# Minibinder mutations at the interface with an adenine-specific DNA methyltransferase

The target is a site-specific DNA-methyltransferase (adenine-specific).

Target sequence: MGAGSVFLNTDFSRYILADINNDLISLYNIVKLRTEEYVAEARKLFTPENNHPDVYYQFRTEFNQSQDPFRRALLFLYLNRHGYNGLCRYNLRGEFNVPFWSL

Starting minibinder: MSDLEEMIEILKELGFGKSTEELKEIFKKLFKNKRFRKLLKYFKKSRKGDYEKAFKLYEEIKSEFSKKELKPFVVLIIMIDIIFRGSDFFDFFQ

Predicted complex (target, then binder):
């Protein structure tokens, strides 16, 4: 992800997508199936007030605990935009663990 | 494989039921749209984002698309934002 050229210049994009992130596949399917609902709910997340470390870590915790694919898809986009260097990284327990990008 | 070809392959694997040529026409329509290019600038320029402006532009753009076109369109925006963030997508249609 951070080195986008790896994904862009390979003959194995389907396998790279599947190998890299089940959360990304789930996000694409949610957006495909519930397009307008996803956009409307995403708009509620991307506010200036939510660009804050306290909110980020609350949302990261919620993401790691939630079993609702739609909510996880919303939070995944948020975490990808506000997480350090745009990283998509998990610990050994499968928990998203990227810190807030304070810049 | 070019970034455009990879994006098209991903969209086809997601099952939108569109041919390569149909997806290329949607992409051409998008990348020629001044508001779409401006929307992408709001995402690419700011890690802190001007998201209100981006969402407003999306609402203005979506009236130009059928519901069938909007689904791959929104997936495309997300692909650009997450995976293809460092690519220069405007070069695809030079």
């Amino acid at each position: 992800m951070g080195a986008g050229s790896v994904f862009l210049n390979t003959d194995f994009s389907r396998y790279i997508l599947a190998d890299i992130n089940n959360d990304l596949i789930s996000l694409y399917n949610i957006v495909k199936l519930r397009t307008e609902e996803y956009v409307a709910e995403a708009r509620k997340l991307f506010t200036p007030e939510n660009n804050h470390p306290d909110v980020y870590y609350q949302f990261r915790t919620e993401f790691n605990q939630s079993q609702d694919p739609f909510r996880r898809a919303l939070l995944f986009l948020y975490l990808n935009r506000h997480g350090y260097n745009g990283l998509c990284r998990y610990n050994l327990r499968g928990e998203f663990n990227v810190p807030f990008w304070s810049l | 494989m070019s970034d455009l070809e990879e994006m098209i392959e991903i969209l086809k694997e997601l099952g939108f039921g569109k041919s390569t040529e149909e997806l290329k026409e949607i992409f051409k329509k998008l990348f020629k749209n001044k508001r779409f290019r401006k929307l992408l600038k709001y995402f690419k320029k700011s890690r802190k984002g001007d998201y209100e402006k981006a969402f407003k532009l999306y609402e203005e753009i979506k009236s130009e698309f059928s519901k069938k076109e909007l689904k791959p369109f929104v997936v495309l925006i997300i692909m650009i934002d997450i995976i293809f963030r460092g690519s220069d997508f405007f070069d695809f249609f030079q």

All structures and changes in binding described here are computed predictions, with none measured by experiment.

## Binder helix 4 and the surface around target Val39

Y58E comes out far behind the starting design in the prediction. Binder Tyr58, in helix 4, rests against target Val39, whereas the glutamate variant cannot be placed reliably on the target. A carboxylate is probably a poor substitute for an aromatic ring over a nonpolar side chain.

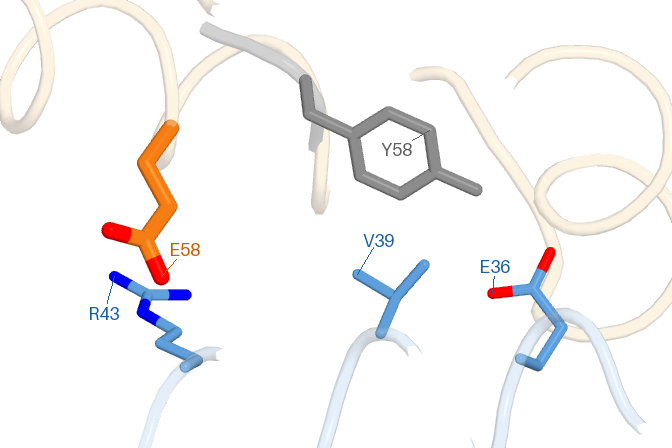
Y58E overlaid on the earlier pose, with the old side chain in gray, the new one in orange, and target Glu36, Val39 and Arg43 in blue. Only one of the repeated predictions is pictured each time, with dashes for its possible hydrogen bonds; some don't hold up in repeat predictions, and the text doesn't count them.

F55E also falls far behind in the prediction. Binder Phe55, one helical turn from Tyr58, covers target Val39, Ala42, Arg43 and Phe46. No dependable complex emerges with glutamate, plausibly because burying a charge in this largely hydrophobic patch is costly.

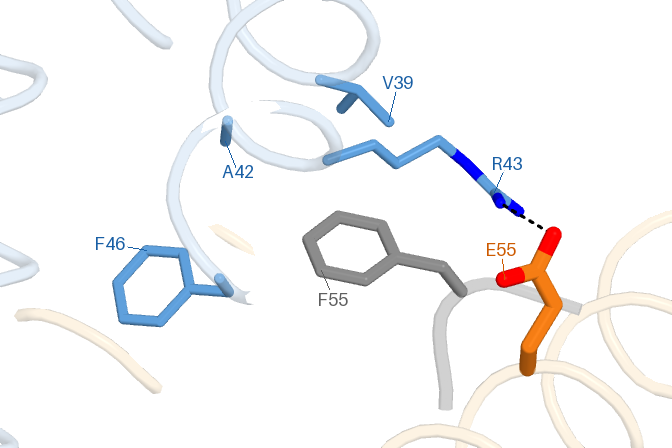
F55E beside target Val39, Ala42, Arg43 and Phe46.

The prediction puts F55Y+K56M far behind, with its docking uncertain. Tyrosine keeps the ring of binder Phe55 but adds a hydroxyl that the patch may not accommodate. Methionine removes the charge of binder Lys56, which only grazes target Arg43. Either mutation could be responsible.

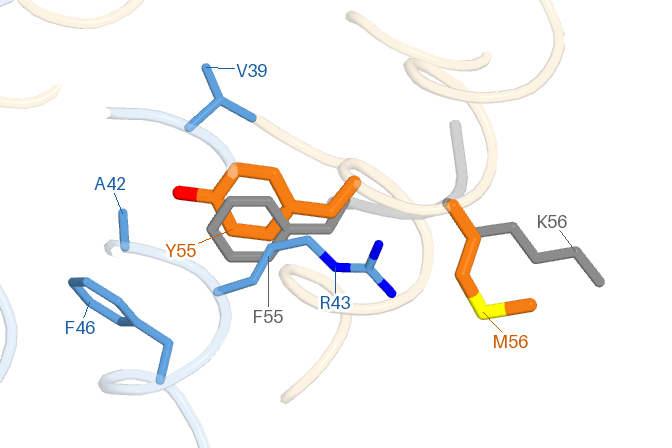
F55Y+K56M with target Val39, Ala42, Arg43 and Phe46.

F16N+Y58N ends up far behind in the prediction. Binder Phe16, in the loop after helix 1, lies against target Lys32, and binder Tyr58 covers target Val39. Small, polar asparagines would offer less nonpolar surface at both sites, but the variant has no trustworthy pose and the two effects cannot be separated.

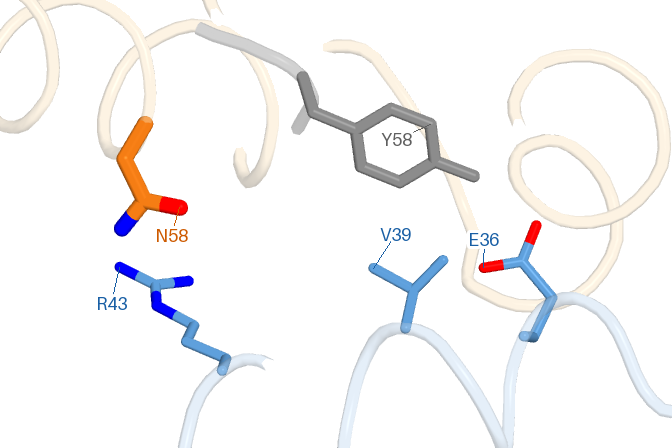
Y58N overlaid on the earlier pose, near target Glu36, Val39 and Arg43.

## Binder helices 4 and 5 across the target's helical face

With V75D, the design comes out far behind in the prediction. Binder Val75, in helix 5, nestles against target Tyr28 and Val31, while the aspartate variant finds no convincing placement. The likely cost is stripping water from a carboxylate between uncharged neighbors.

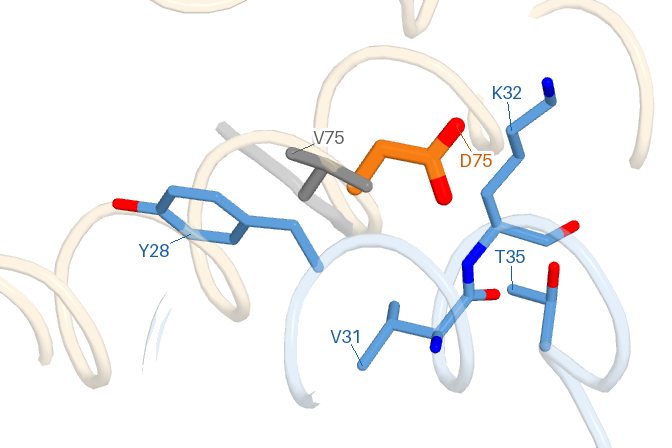
V75D overlaid on the earlier pose, with target Tyr28, Val31, Lys32 and Thr35.

Y58K likewise lands far behind in the prediction. The contact between binder Tyr58 and target Val39 gives way to an ill-defined complex. Since both glutamate and lysine fare badly here, loss of the ring seems a better explanation than the sign of the charge.

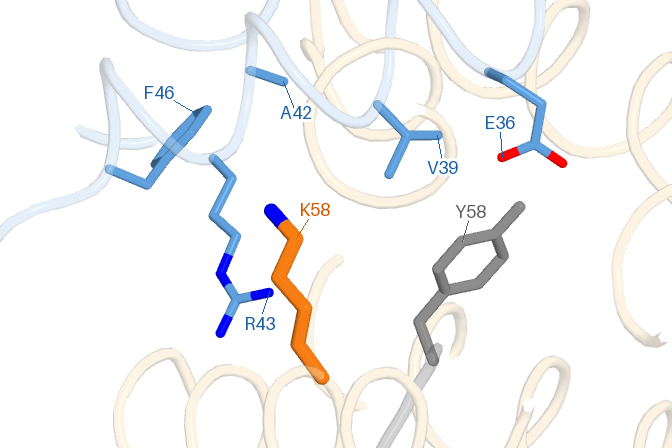
Y58K overlaid on the earlier pose, among target Glu36, Val39, Ala42, Arg43 and Phe46.

In the prediction, M1K+M79Q trails far behind. Binder Met1 has no persistent target contact, whereas binder Met79, in helix 5, leans on the ring of target Tyr28. That makes the polar glutamine the likelier cause, although neither mutation is tested alone and the variant's placement is unresolved.

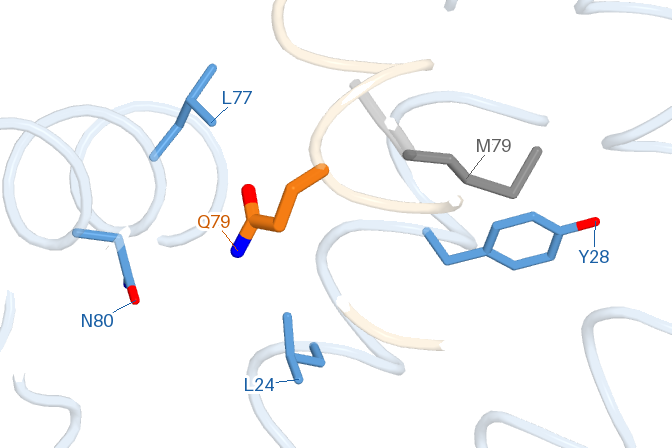
M79Q with target Leu24, Tyr28, Leu77 and Asn80.

L70N comes out far behind in the prediction. Binder Leu70 only brushes target Thr35 and Glu36, so its contacts do not explain why the variant lacks a reliable pose. Asparagine may instead destabilize binder helix 5.

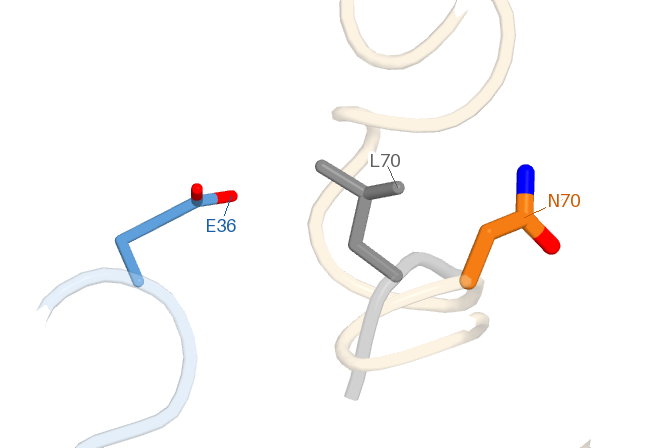
L70N overlaid on the earlier pose, next to target Glu36.

The prediction places I82V behind the starting design, which is still the current lead. Binder Ile82, in helix 5, reaches target Leu24 and Leu77, while valine meets target Asn80 instead. Being one carbon smaller, it probably fills the space beside the leucines less well.

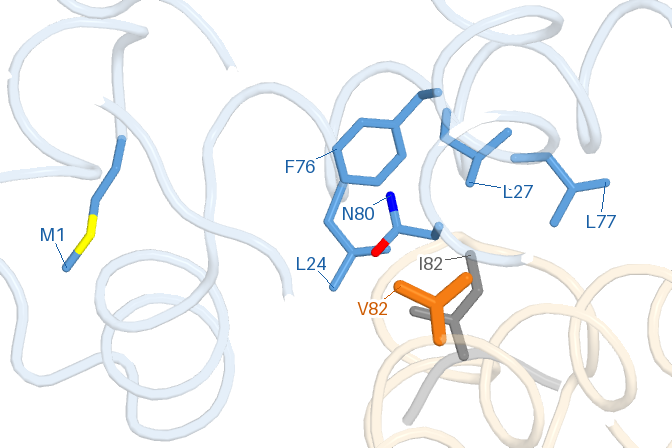
I82V among target Leu24, Leu27, Phe76, Leu77 and Asn80.

V75A comes out far ahead in the prediction and becomes the current lead. Binder Ala75 keeps the contact with target Tyr28 but gives up target Val31, and the pose shifts. Binder Phe16 now reaches both of those residues, and binder Leu70 meets target Glu36, while the backbone hydrogen bond from binder Gly15 to target Lys32 is lost. Taken with V75D, this suggests that a small, nonpolar, helix-favoring residue lets its neighbors settle against the target without burying a charge.

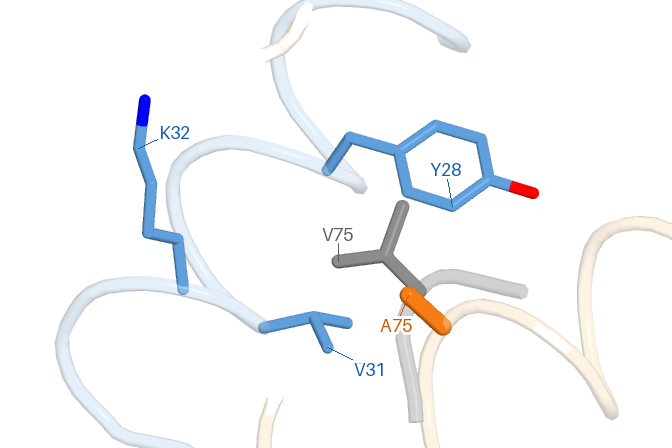
V75A facing target Tyr28, Val31 and Lys32.

## The binder's loops and helices 1 and 5

Added to V75A, R47Q comes out about level in the prediction and is not kept. Binder Arg47, in a loop, lies against target Trp101 and hydrogen-bonds to its backbone. Glutamine retains the packing without the bond, and a shift in pose separates binder Leu70 from target Glu36. Neither lost interaction appears essential.

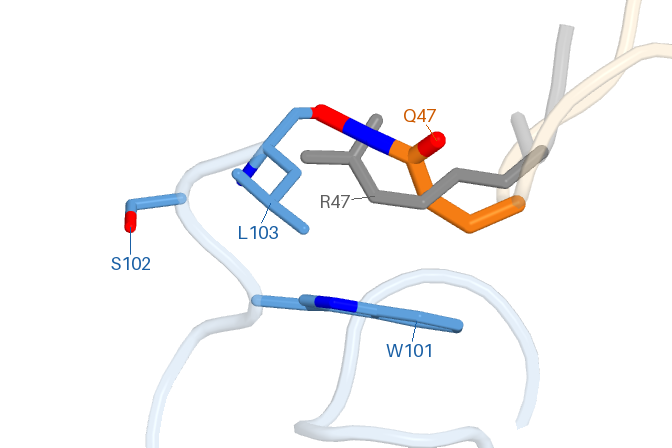
R47Q near target Trp101, Ser102 and Leu103.

F16Y+I83Q moves ahead in the prediction, and both mutations join V75A in the current lead. Where binder Phe16 touched target Tyr28, Val31 and Lys32, tyrosine stays against Tyr28 and Lys32 and hydrogen-bonds to their backbone. Binder Ile83, in helix 5, only skimmed target Tyr28 in the V75A design, whereas glutamine hydrogen-bonds to it and fits against both it and target Leu24.

The pose shifts too. Binder Tyr58 gains a hydrogen bond to target Glu36, binder Leu70 leaves that residue, and binder Lys71 loses its hold on target Thr35. Pairing new polar groups with partners while preserving packing may explain the gain, but neither mutation can be credited alone.

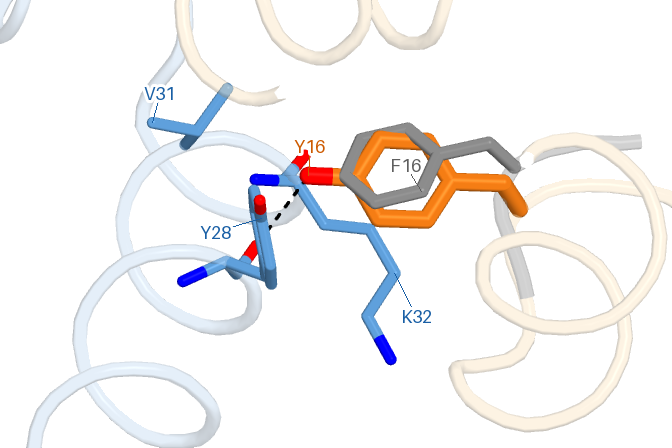
F16Y with target Tyr28, Val31 and Lys32.

Against this current lead, V74K drops far behind in the prediction. Binder Val74, in helix 5, sits among target Val31, Thr35 and Val39. Lysine yields no credible docking, presumably because a long, charged side chain does not suit this snug, mostly nonpolar site.

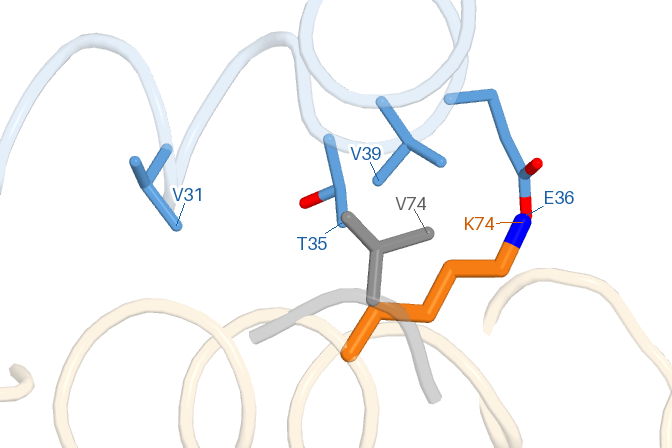
V74K among target Val31, Thr35, Glu36 and Val39.

R47Q, now made in the triple mutant, is again roughly level in the prediction and is not adopted. Here binder Arg47 contacts target His82 and Trp101 and hydrogen-bonds to the histidine's backbone. Glutamine makes no lasting target contact, which reinforces the inference that this loop position contributes little.

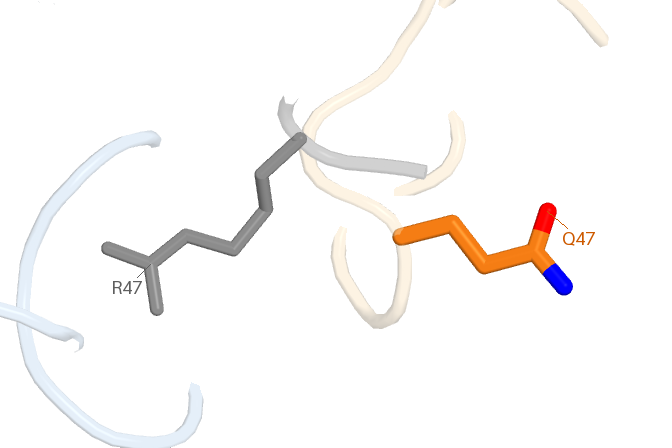
R47Q with the old binder overlaid on the new pose and no target residue close enough to draw.

For E13N+R85K, the prediction is about even, leaving the current lead unchanged. Binder position 13, in helix 1, does not steadily engage the target as either residue. Binder Arg85, in a loop, touches target Gly86 and hydrogen-bonds to its backbone. Lysine preserves only the bond, and appears to be an adequate alternative donor.

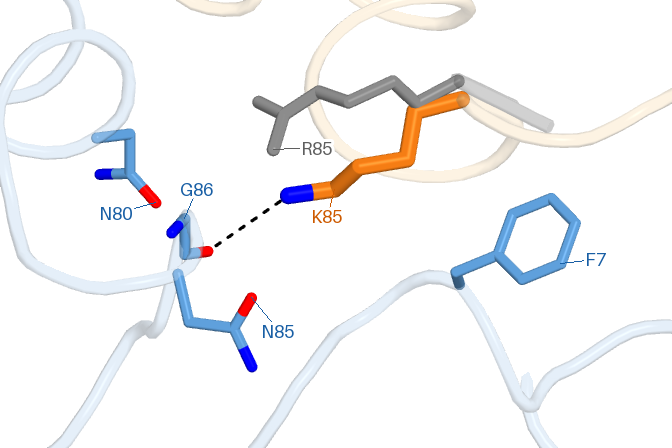
R85K near target Phe7, Asn80, Asn85 and Gly86.

L14D+I78M comes out far behind in the prediction. Binder Leu14, in helix 1, covers target Ile25 and Tyr28, but aspartate retains only the backbone hydrogen bond to target Lys32. In helix 5, binder Met78 keeps the isoleucine's contacts with target Leu27, Tyr38 and Leu77 and adds target Val31.

Elsewhere, binder Ser46 gains a backbone hydrogen bond to target Arg81 and binder Lys48 reaches target Trp101 and Leu103, while binder Tyr58 loses its bond to target Glu36. Loss of the leucine's hydrophobic cover plausibly outweighs the added contacts, though the mutations are not isolated.

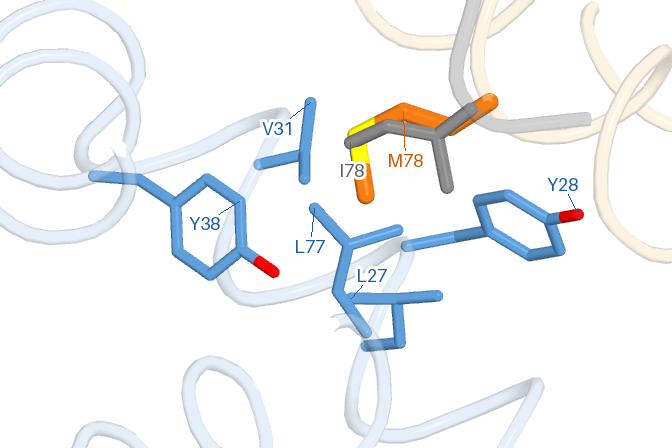
I78M with target Leu27, Tyr28, Val31, Tyr38 and Leu77.

## The interface as a whole

The best design carries F16Y+V75A+I83Q. It comes out far ahead of the starting design in the prediction, with a confidently modelled interface.

Final minibinder: MSDLEEMIEILKELGYGKSTEELKEIFKKLFKNKRFRKLLKYFKKSRKGDYEKAFKLYEEIKSEFSKKELKPFVALIIMIDIQFRGSDFFDFFQ

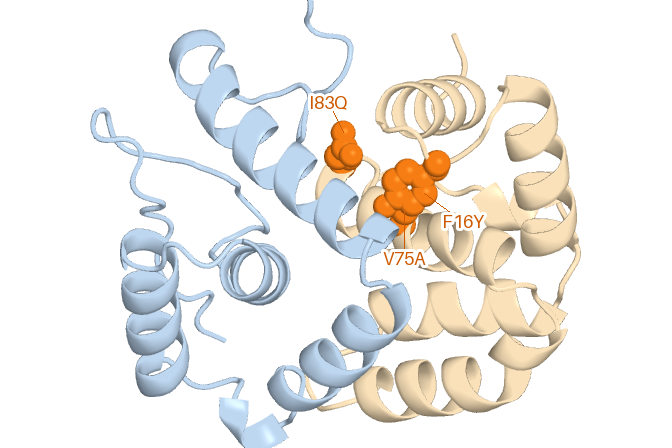
The final complex, with the target in pale blue, the binder in pale orange and the side chains changed by F16Y+V75A+I83Q as orange spheres.

The predictions favor a hydrophobic center built on binder helices 4 and 5. Binder Phe55 and Tyr58 supply aromatic rings around target Val39, with a compact valine at binder position 74 and a still smaller alanine at 75. Isoleucine is preferred to valine at binder position 82. Paired mutations give more tentative support to keeping binder Leu14, Ile78 and Met79, and to side chains that both pack and hydrogen-bond near target Tyr28, as binder Tyr16 and Gln83 do.

Around this center, binder Glu52, Lys62 and Asp81 form modelled salt bridges with target Arg43, Glu36 and Arg81, respectively, and binder Tyr51 engages target Phe46 and Arg81, though no variant tests these positions. Binder positions 13, 47 and 85 tolerate the polar replacements tried. The predictions disfavor charge at binder positions 55, 58, 74 and 75, and probably 14, as well as asparagine in place of binder Leu70 despite its sparse contact with the target.